Biochemist: The target is a DUF6876 domain-containing protein from Synergistales.

Target sequence: METSDRIRSALACQIGTEHYWKVFPDDDAFKITDGVKMMAEMCEAFWLVADILACQHTQKAKRKALQTWTLTLNTKDKSADALLIGEDGNGRILAKLEIPYTDFPLPEGITLFLEDGVLLLPSEH

Starting binder: NAYASYSNLADIIRNPEKYYKDKNGKPSLELTEEEKEELKKLAKELGVKEDPDELVKEAEEKAAKEKTVKGKSKVYAKLLIKIMKILKFQEVN

Predicted starting complex, target first:
Amino acid sequence: METSDRIRSALACQIGTEHYWKVFPDDDAFKITDGVKMMAEMCEAFWLVADILACQHTQKAKRKALQTWTLTLNTKDKSADALLIGEDGNGRILAKLEIPYTDFPLPEGITLFLEDGVLLLPSEH
Amino acid sequence: NAYASYSNLADIIRNPEKYYKDKNGKPSLELTEEEKEELKKLAKELGVKEDPDELVKEAEEKAAKEKTVKGKSKVYAKLLIKIMKILKFQEVN
């Protein structure tokens, strides 16, 4: 089984969370679920969680209770390896980050939801 | 704190045209000693197994071989992602 297939299967099994996790020790405002923790561990993608968290201190993202964060990988010869876009509940762009390098293992990228300060997988919705 | 350090370093590395120019006024990417120390501190704080001094030295050497600012950016972005692969999440009780 391909590595990406194993990761996809594991994430699909994450339908709810038993625990919540802090990302940085000195930041209590934002948490992640067991599913997001598993994703970050299996994809070696703490940087993705950190990027989303860092954006929560911008004026556009601040106090937006419902957000969708989409990582899209560039599989063609382009200057940036990936694009990370955050949107609010009305589709407005909160942030757009060009990622020059990534070894993110899912070629289709990933979508995450931020709900009231909790980052979660679509399957945990 | 670690997220502030990450955010600042990521912005510099991903957007060098905002921060640095060479003597000809063109974008460059040469990290200051303070920025390199910030990278080492971040690597240490996040528990990277490798020696932070050697990690930054190796990235600097690779970046010096890159002919373009975008190539240098990719080298340092790769280091930053390597530092940010190690996870020490703290459970909320």

Structural biologist: All structures and outcomes here are predicted rather than measured, so real binding may differ.

Biochemist: Would you expect Y3L and E91K in the binder to destabilise the complex?

Structural biologist: No, it is likely stabilised, and both carry forward. Leucine gives up tyrosine's hydrogen bond to target H57, keeps F24 and A54, and reaches L53, plausibly suiting this nonpolar patch. Lysine still lies against target H19 and W21, without glutamate's hydrogen bond. Either change could be responsible.

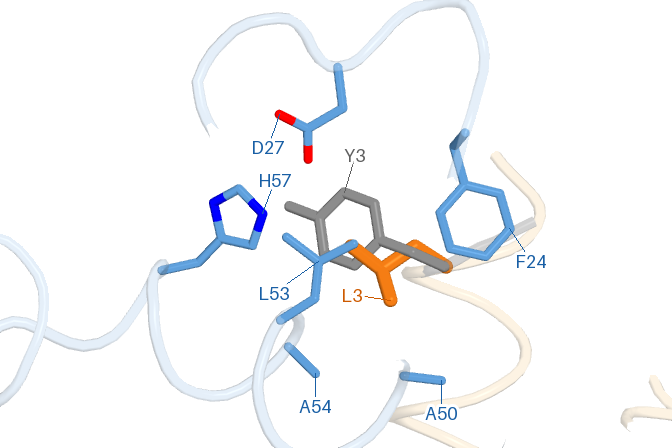
Y3L near target F24, L53, A54 and H57, with the old side chain gray, the new orange and target residues blue. Here and below, any dashes link polar atoms that lie close in one sampled model; the text counts only contacts that most of the models share.

Biochemist: With A2Y, L3I, S73F and F89L, would the binder hold on more firmly?

Structural biologist: No, far less firmly, by prediction. Binder Y2 adds target P25, I3 trades L53 for D27 and H57, and F73 finds no stable partner. Binder L89 loses target A40 and may underfill the pocket that phenylalanine occupies, though this step doesn't isolate it.

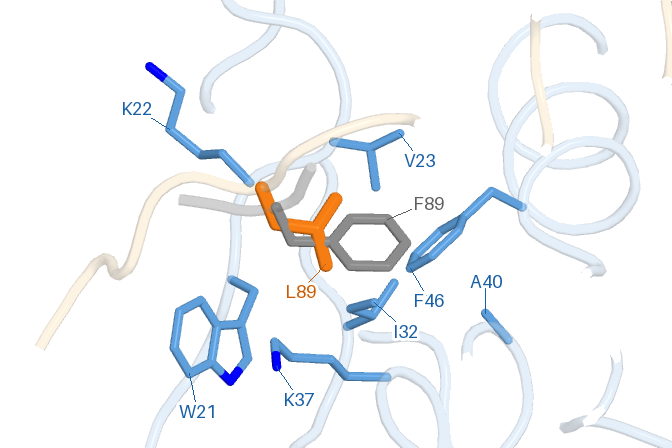
F89L among target W21, V23, I32, K37, A40 and F46.

Biochemist: Do Q90T and K91E make this a better binder?

Structural biologist: No, predicted binding is about the same. Position 90 bonds to target K22 through its backbone, which threonine preserves, and either charge at 91 rests against target H19 and W21.

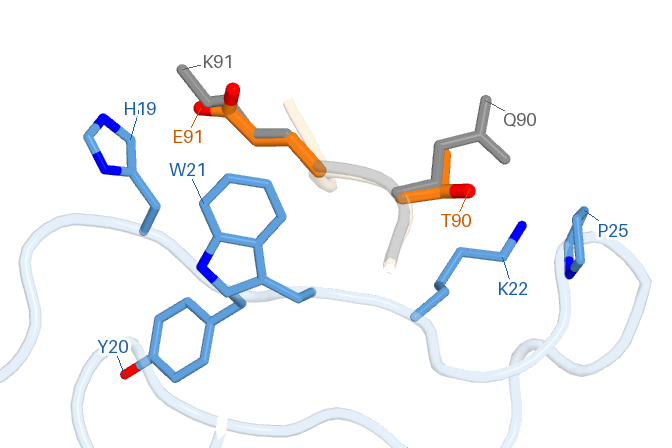
Q90T and K91E beside target H19, W21 and K22.

Biochemist: Is the K78E, K85R variant worse at binding than the running best?

Structural biologist: No, they're predicted to be comparable. Position 78 touches target Y101 despite the charge reversal, and arginine, positive like lysine, keeps the salt bridges to target E44 and D103.

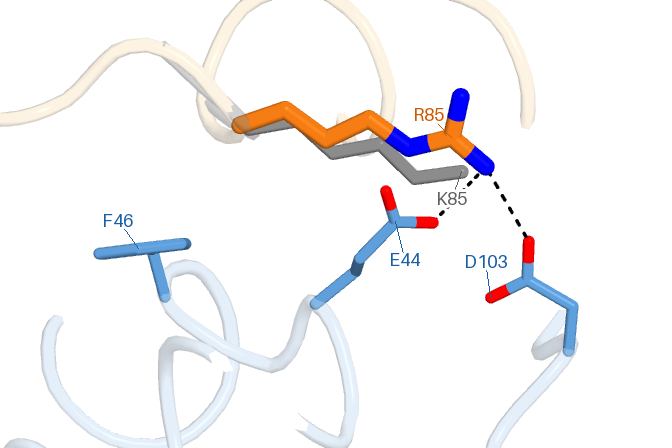
K85R with target E44, F46 and D103.

Biochemist: Would you expect A2I, R14Y, E61K and Q90I to destabilise the complex?

Structural biologist: No, it is likely stabilised, and this becomes the running best. Tyrosine replaces arginine's salt bridge to target D51 with a hydrogen bond and covers L97 and I99 as well as P100. A ring with a hydroxyl may suit that mix of polar and greasy surface. Binder I2 settles against target F24, and I90 against F24 and P25, while K61 makes no lasting contact. The gain belongs to the set.

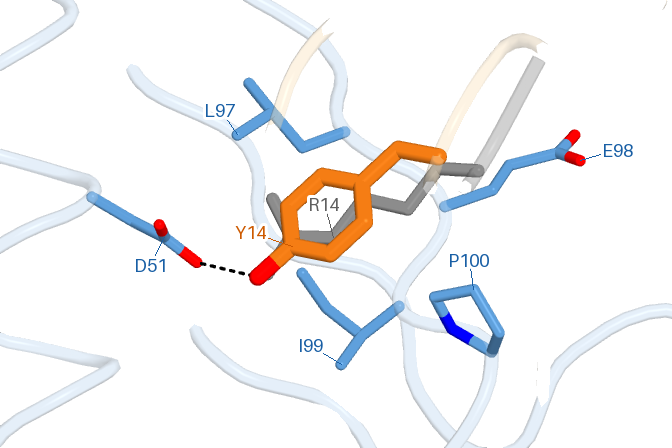
R14Y with target D51, L97, I99 and P100.

Biochemist: Would N8D and I81K give a firmer hold?

Structural biologist: No, the expected hold is about as firm as before, so neither is kept. Position 8 stays off the interface. Binder K81 forms salt bridges to target E44 and D103, but binder K85 loses its own to D103, so the lysines may simply compete.

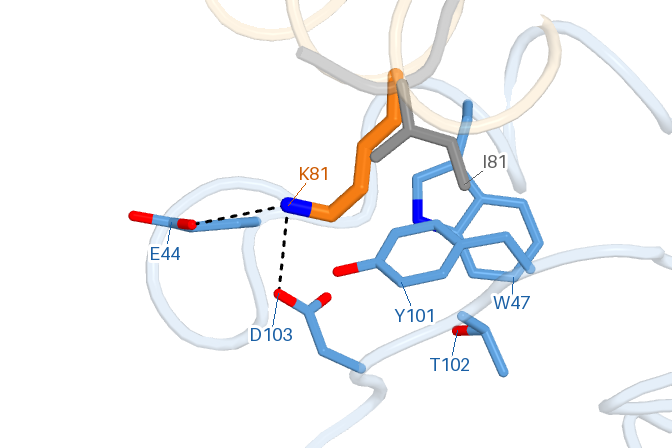
I81K near target E44, W47, Y101 and D103.

Biochemist: Do A10G, I81V, M84K and K85R improve the binder?

Structural biologist: No, it is predicted to be far worse. Binder V81 and R85 keep their partners, while G10 loses a faint contact with target D51. Binder K84 now forms a salt bridge with that aspartate, and Y14 stops packing against it. A charge beside target W47 may be costly to bury, and glycine may loosen the first helix.

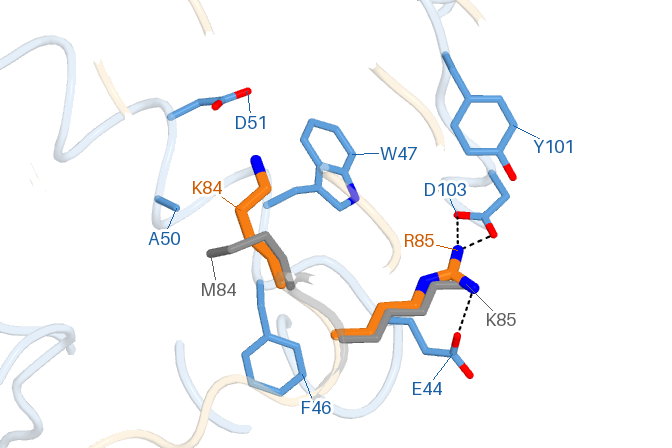
K85R and M84K near target E44, W47, D51 and D103.

Biochemist: Is the I13V, S73A, K74R, L87N variant worse than the running best?

Structural biologist: No, they're comparable in the predictions. Binder V13 and A73 only graze target P100, but R74 hydrogen-bonds to its backbone and retains the bridge to target D81. Binder N87 loses target F24. Gains and losses may cancel, and the running best stands.

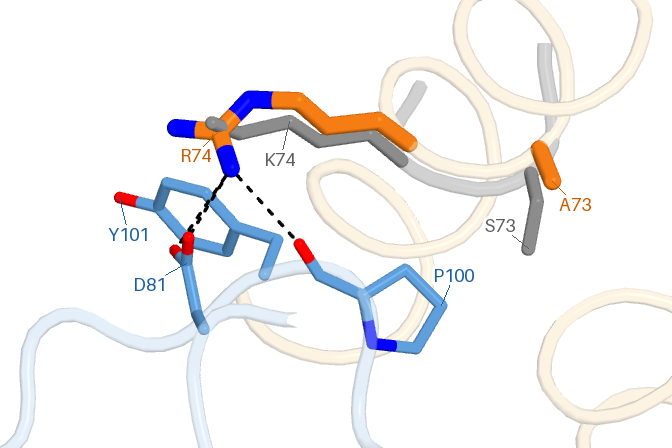
K74R and S73A beside target D81, P100 and Y101.

Biochemist: Would E30P and I81K destabilise the complex?

Structural biologist: No, stability likely stays the same. Position 30 is in a loop with no steady target contact. Binder K81 lies against target W47 and Y101 as isoleucine does, presumably using its hydrocarbon stem, and this time forms no salt bridges.

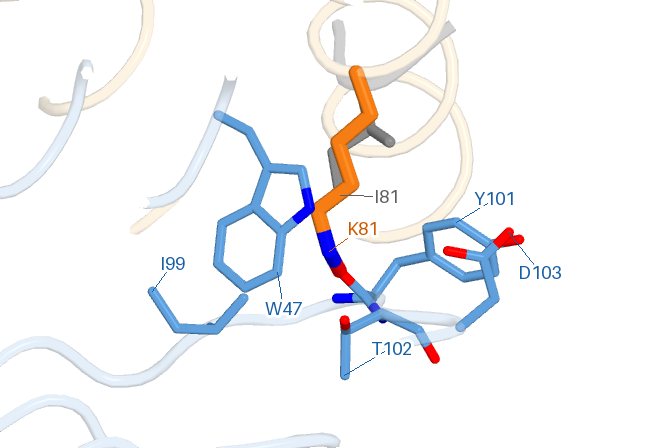
I81K with target W47, Y101 and D103.

Biochemist: With I81K and M84A, would the binder grip more firmly?

Structural biologist: No, the predicted grip is weaker. Alanine sits against target F46 and W47, which methionine only brushes. Binder K81 bridges to target E44 and D103, while K85 loses D103. Since I81K is tolerated in other steps, methionine's lost bulk may matter, though the contacts don't show how.

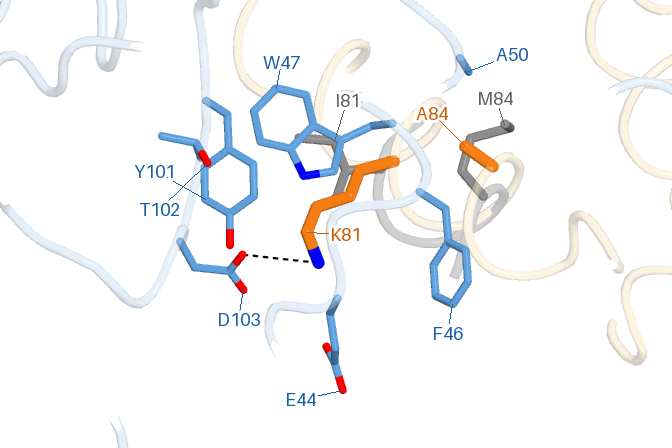
I81K and M84A near target E44, F46, W47 and D103.

Biochemist: Do S7T, Y14H, K85N and K91I make a better binder?

Structural biologist: No, a far worse one is predicted. Histidine keeps only target P100, giving up D51, L97 and I99. Neutral asparagine bonds to the backbone of target E44 but cannot form lysine's salt bridges. Either loss could outweigh binder T7's closer contact with target A54; I91 keeps the same neighbours.

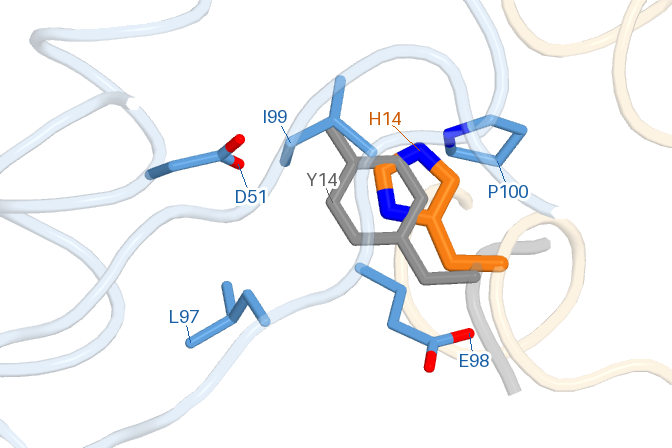
Y14H with target D51, L97, I99 and P100.

Biochemist: Does the N1H, K70Y, K78S, K91M variant bind worse than the running best?

Structural biologist: Yes, worse, as modelled. These positions still meet the same target residues: D26, S79, Y101, and H19 with W21, respectively. The contacts don't explain the drop.

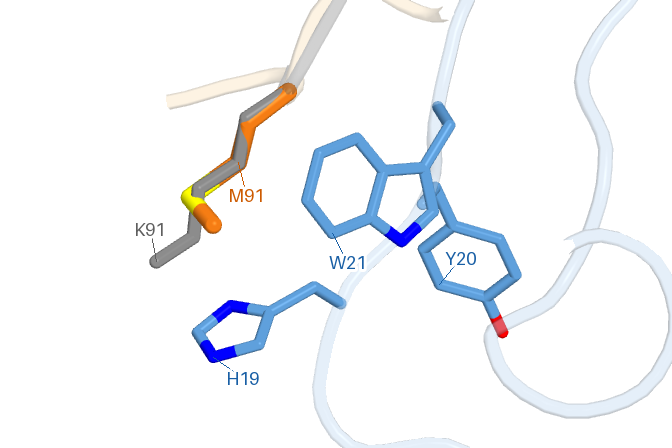
K91M beside target H19, Y20 and W21.

Biochemist: Would you expect A77L, K85Q, I90M and K91R to destabilise the complex?

Structural biologist: Yes, likely by a large margin. Leucine adds target Y101 and arginine keeps H19 and W21, but glutamine forfeits the bridges to target E44 and D103, and methionine loses F24. Binder K74 also loses its bridge to target D81, so weaker charge pairing may contribute.

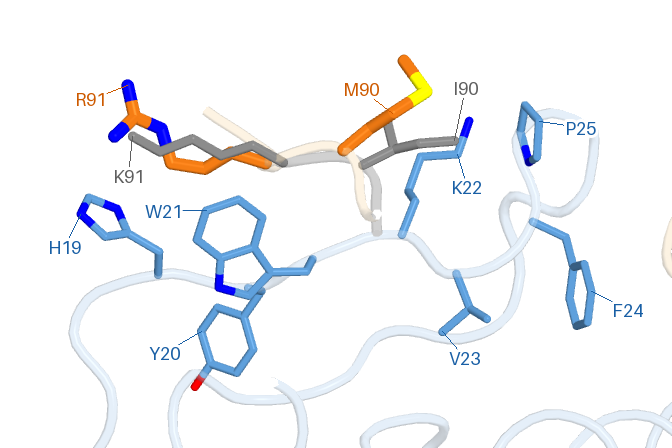
I90M and K91R near target H19, W21, K22, F24 and P25.

Biochemist: Would N1F, K88W, K91Y and N93H tighten the hold?

Structural biologist: No, the expected hold is far weaker. Tryptophan reaches target P25, while tyrosine and histidine add hydrogen bonds to target H19 and Y20. However, binder F1 no longer packs against target D26, F89 loses A40, and both L87 and I90 lose F24. The bulkier residues may shift the binder's tail out of its seat.

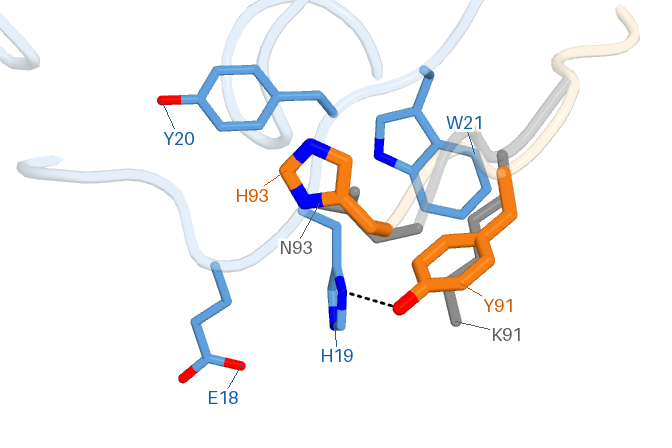
K91Y and N93H beside target H19, Y20 and W21.

Biochemist: Do K78E, L87W, I90S and V92Q improve binding?

Structural biologist: No, predicted binding is worse. Binder E78 keeps target Y101, and W87 adds V23. Serine and glutamine preserve their backbone bonds, but serine loses target F24 and P25, and glutamine loses W21 and K22. This suggests the tail needs nonpolar side chains as well as backbone pairing.

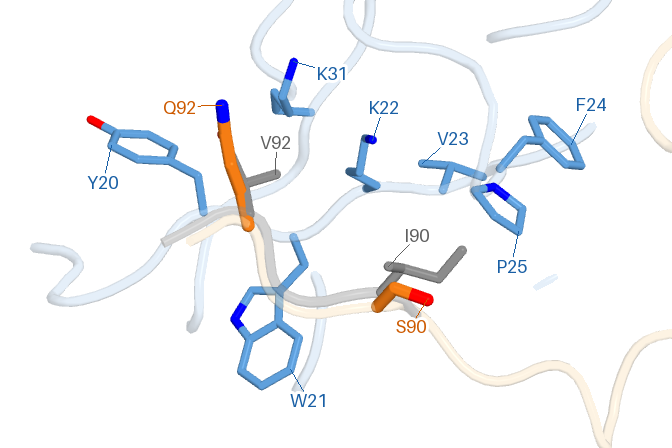
V92Q and I90S along target Y20, W21, K22, F24, P25 and K31.

Biochemist: Is the I81K, I90E variant worse than the running best?

Structural biologist: Yes, it is predicted to be worse. Binder K81 keeps target W47 and Y101, while K85 again loses D103. Glutamate retains the backbone bond to target K22 but leaves F24 and P25, a nonpolar surface that probably suits a charge poorly.

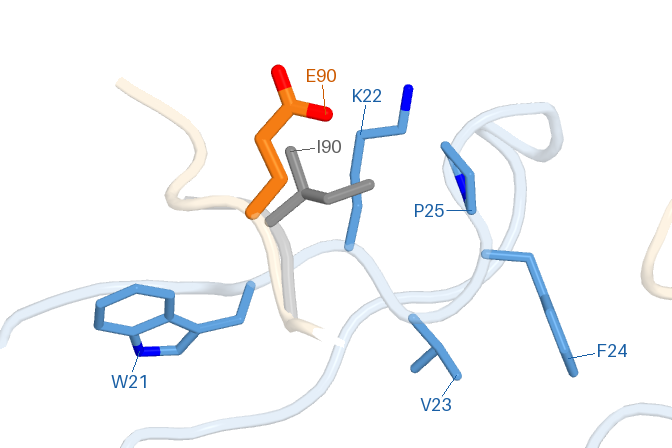
I90E near target K22, F24 and P25.

Biochemist: Would Y6M, Y14I, K85R and F89M destabilise the complex?

Structural biologist: Yes, likely severely. The binder cannot be placed reliably, so its new contacts are unknown. The changes remove both tyrosines that hydrogen-bond to target D51 and the ring in the target's W21 and F46 pocket. Those losses are plausible causes, since K85R is tolerated earlier.

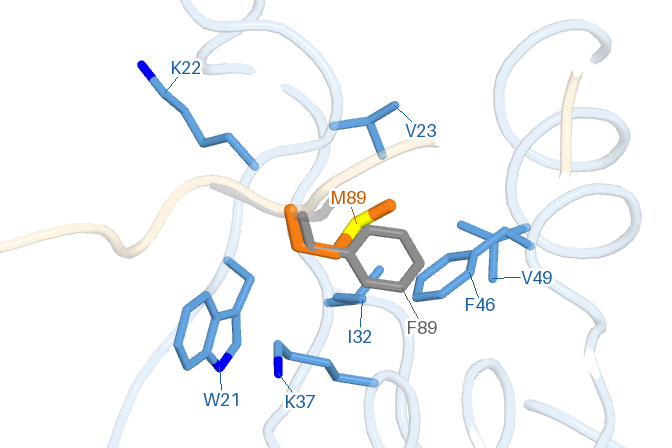
F89M with target W21, V23, I32, K37 and F46.

Biochemist: Which design comes out best overall?

Structural biologist: The one carrying A2I, Y3L, R14Y, E61K, Q90I and E91K. It is predicted to bind far better than the start, with a confidently modelled interface.

Its sequence: NILASYSNLADIIYNPEKYYKDKNGKPSLELTEEEKEELKKLAKELGVKEDPDELVKEAEKKAAKEKTVKGKSKVYAKLLIKIMKILKFIKVN

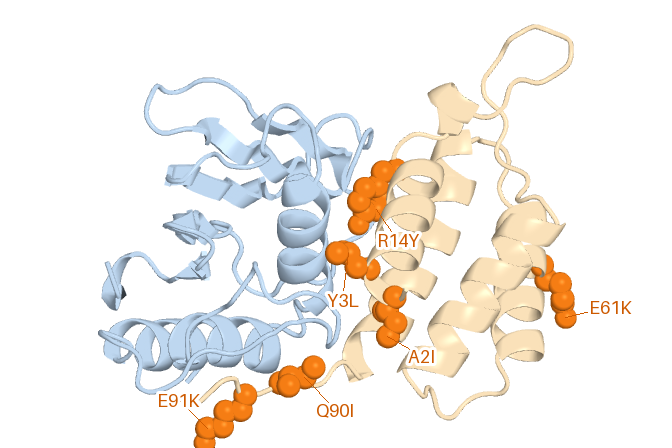
The final complex, with the target pale blue, the binder pale orange and side chains that differ from the start as orange spheres.

Biochemist: So what does this target want from a binder?

Structural biologist: Changes come in groups, so individual roles are inferred. In the binder's first helix, the predictions favor aliphatic residues at 2 and 3 against target F24, and tyrosines at 6 and 14 bonding to target D51, the latter also covering L97, I99 and P100. In the fourth helix, they favor positive residues at 74 for target D81 and at 85 for target E44 and D103, with hydrocarbon at 81 against target W47 and Y101. In the tail, they favor F89 in its pocket and nonpolar I90 and V92, whose backbones pair with target K22 and Y20.

Binder positions 78 and 91 tolerate either charge. The predictions argue against combinations that shrink 14 or 89, neutralise 85, put alanine or lysine at 84, make 90 or 92 polar, or crowd the tail with extra aromatics.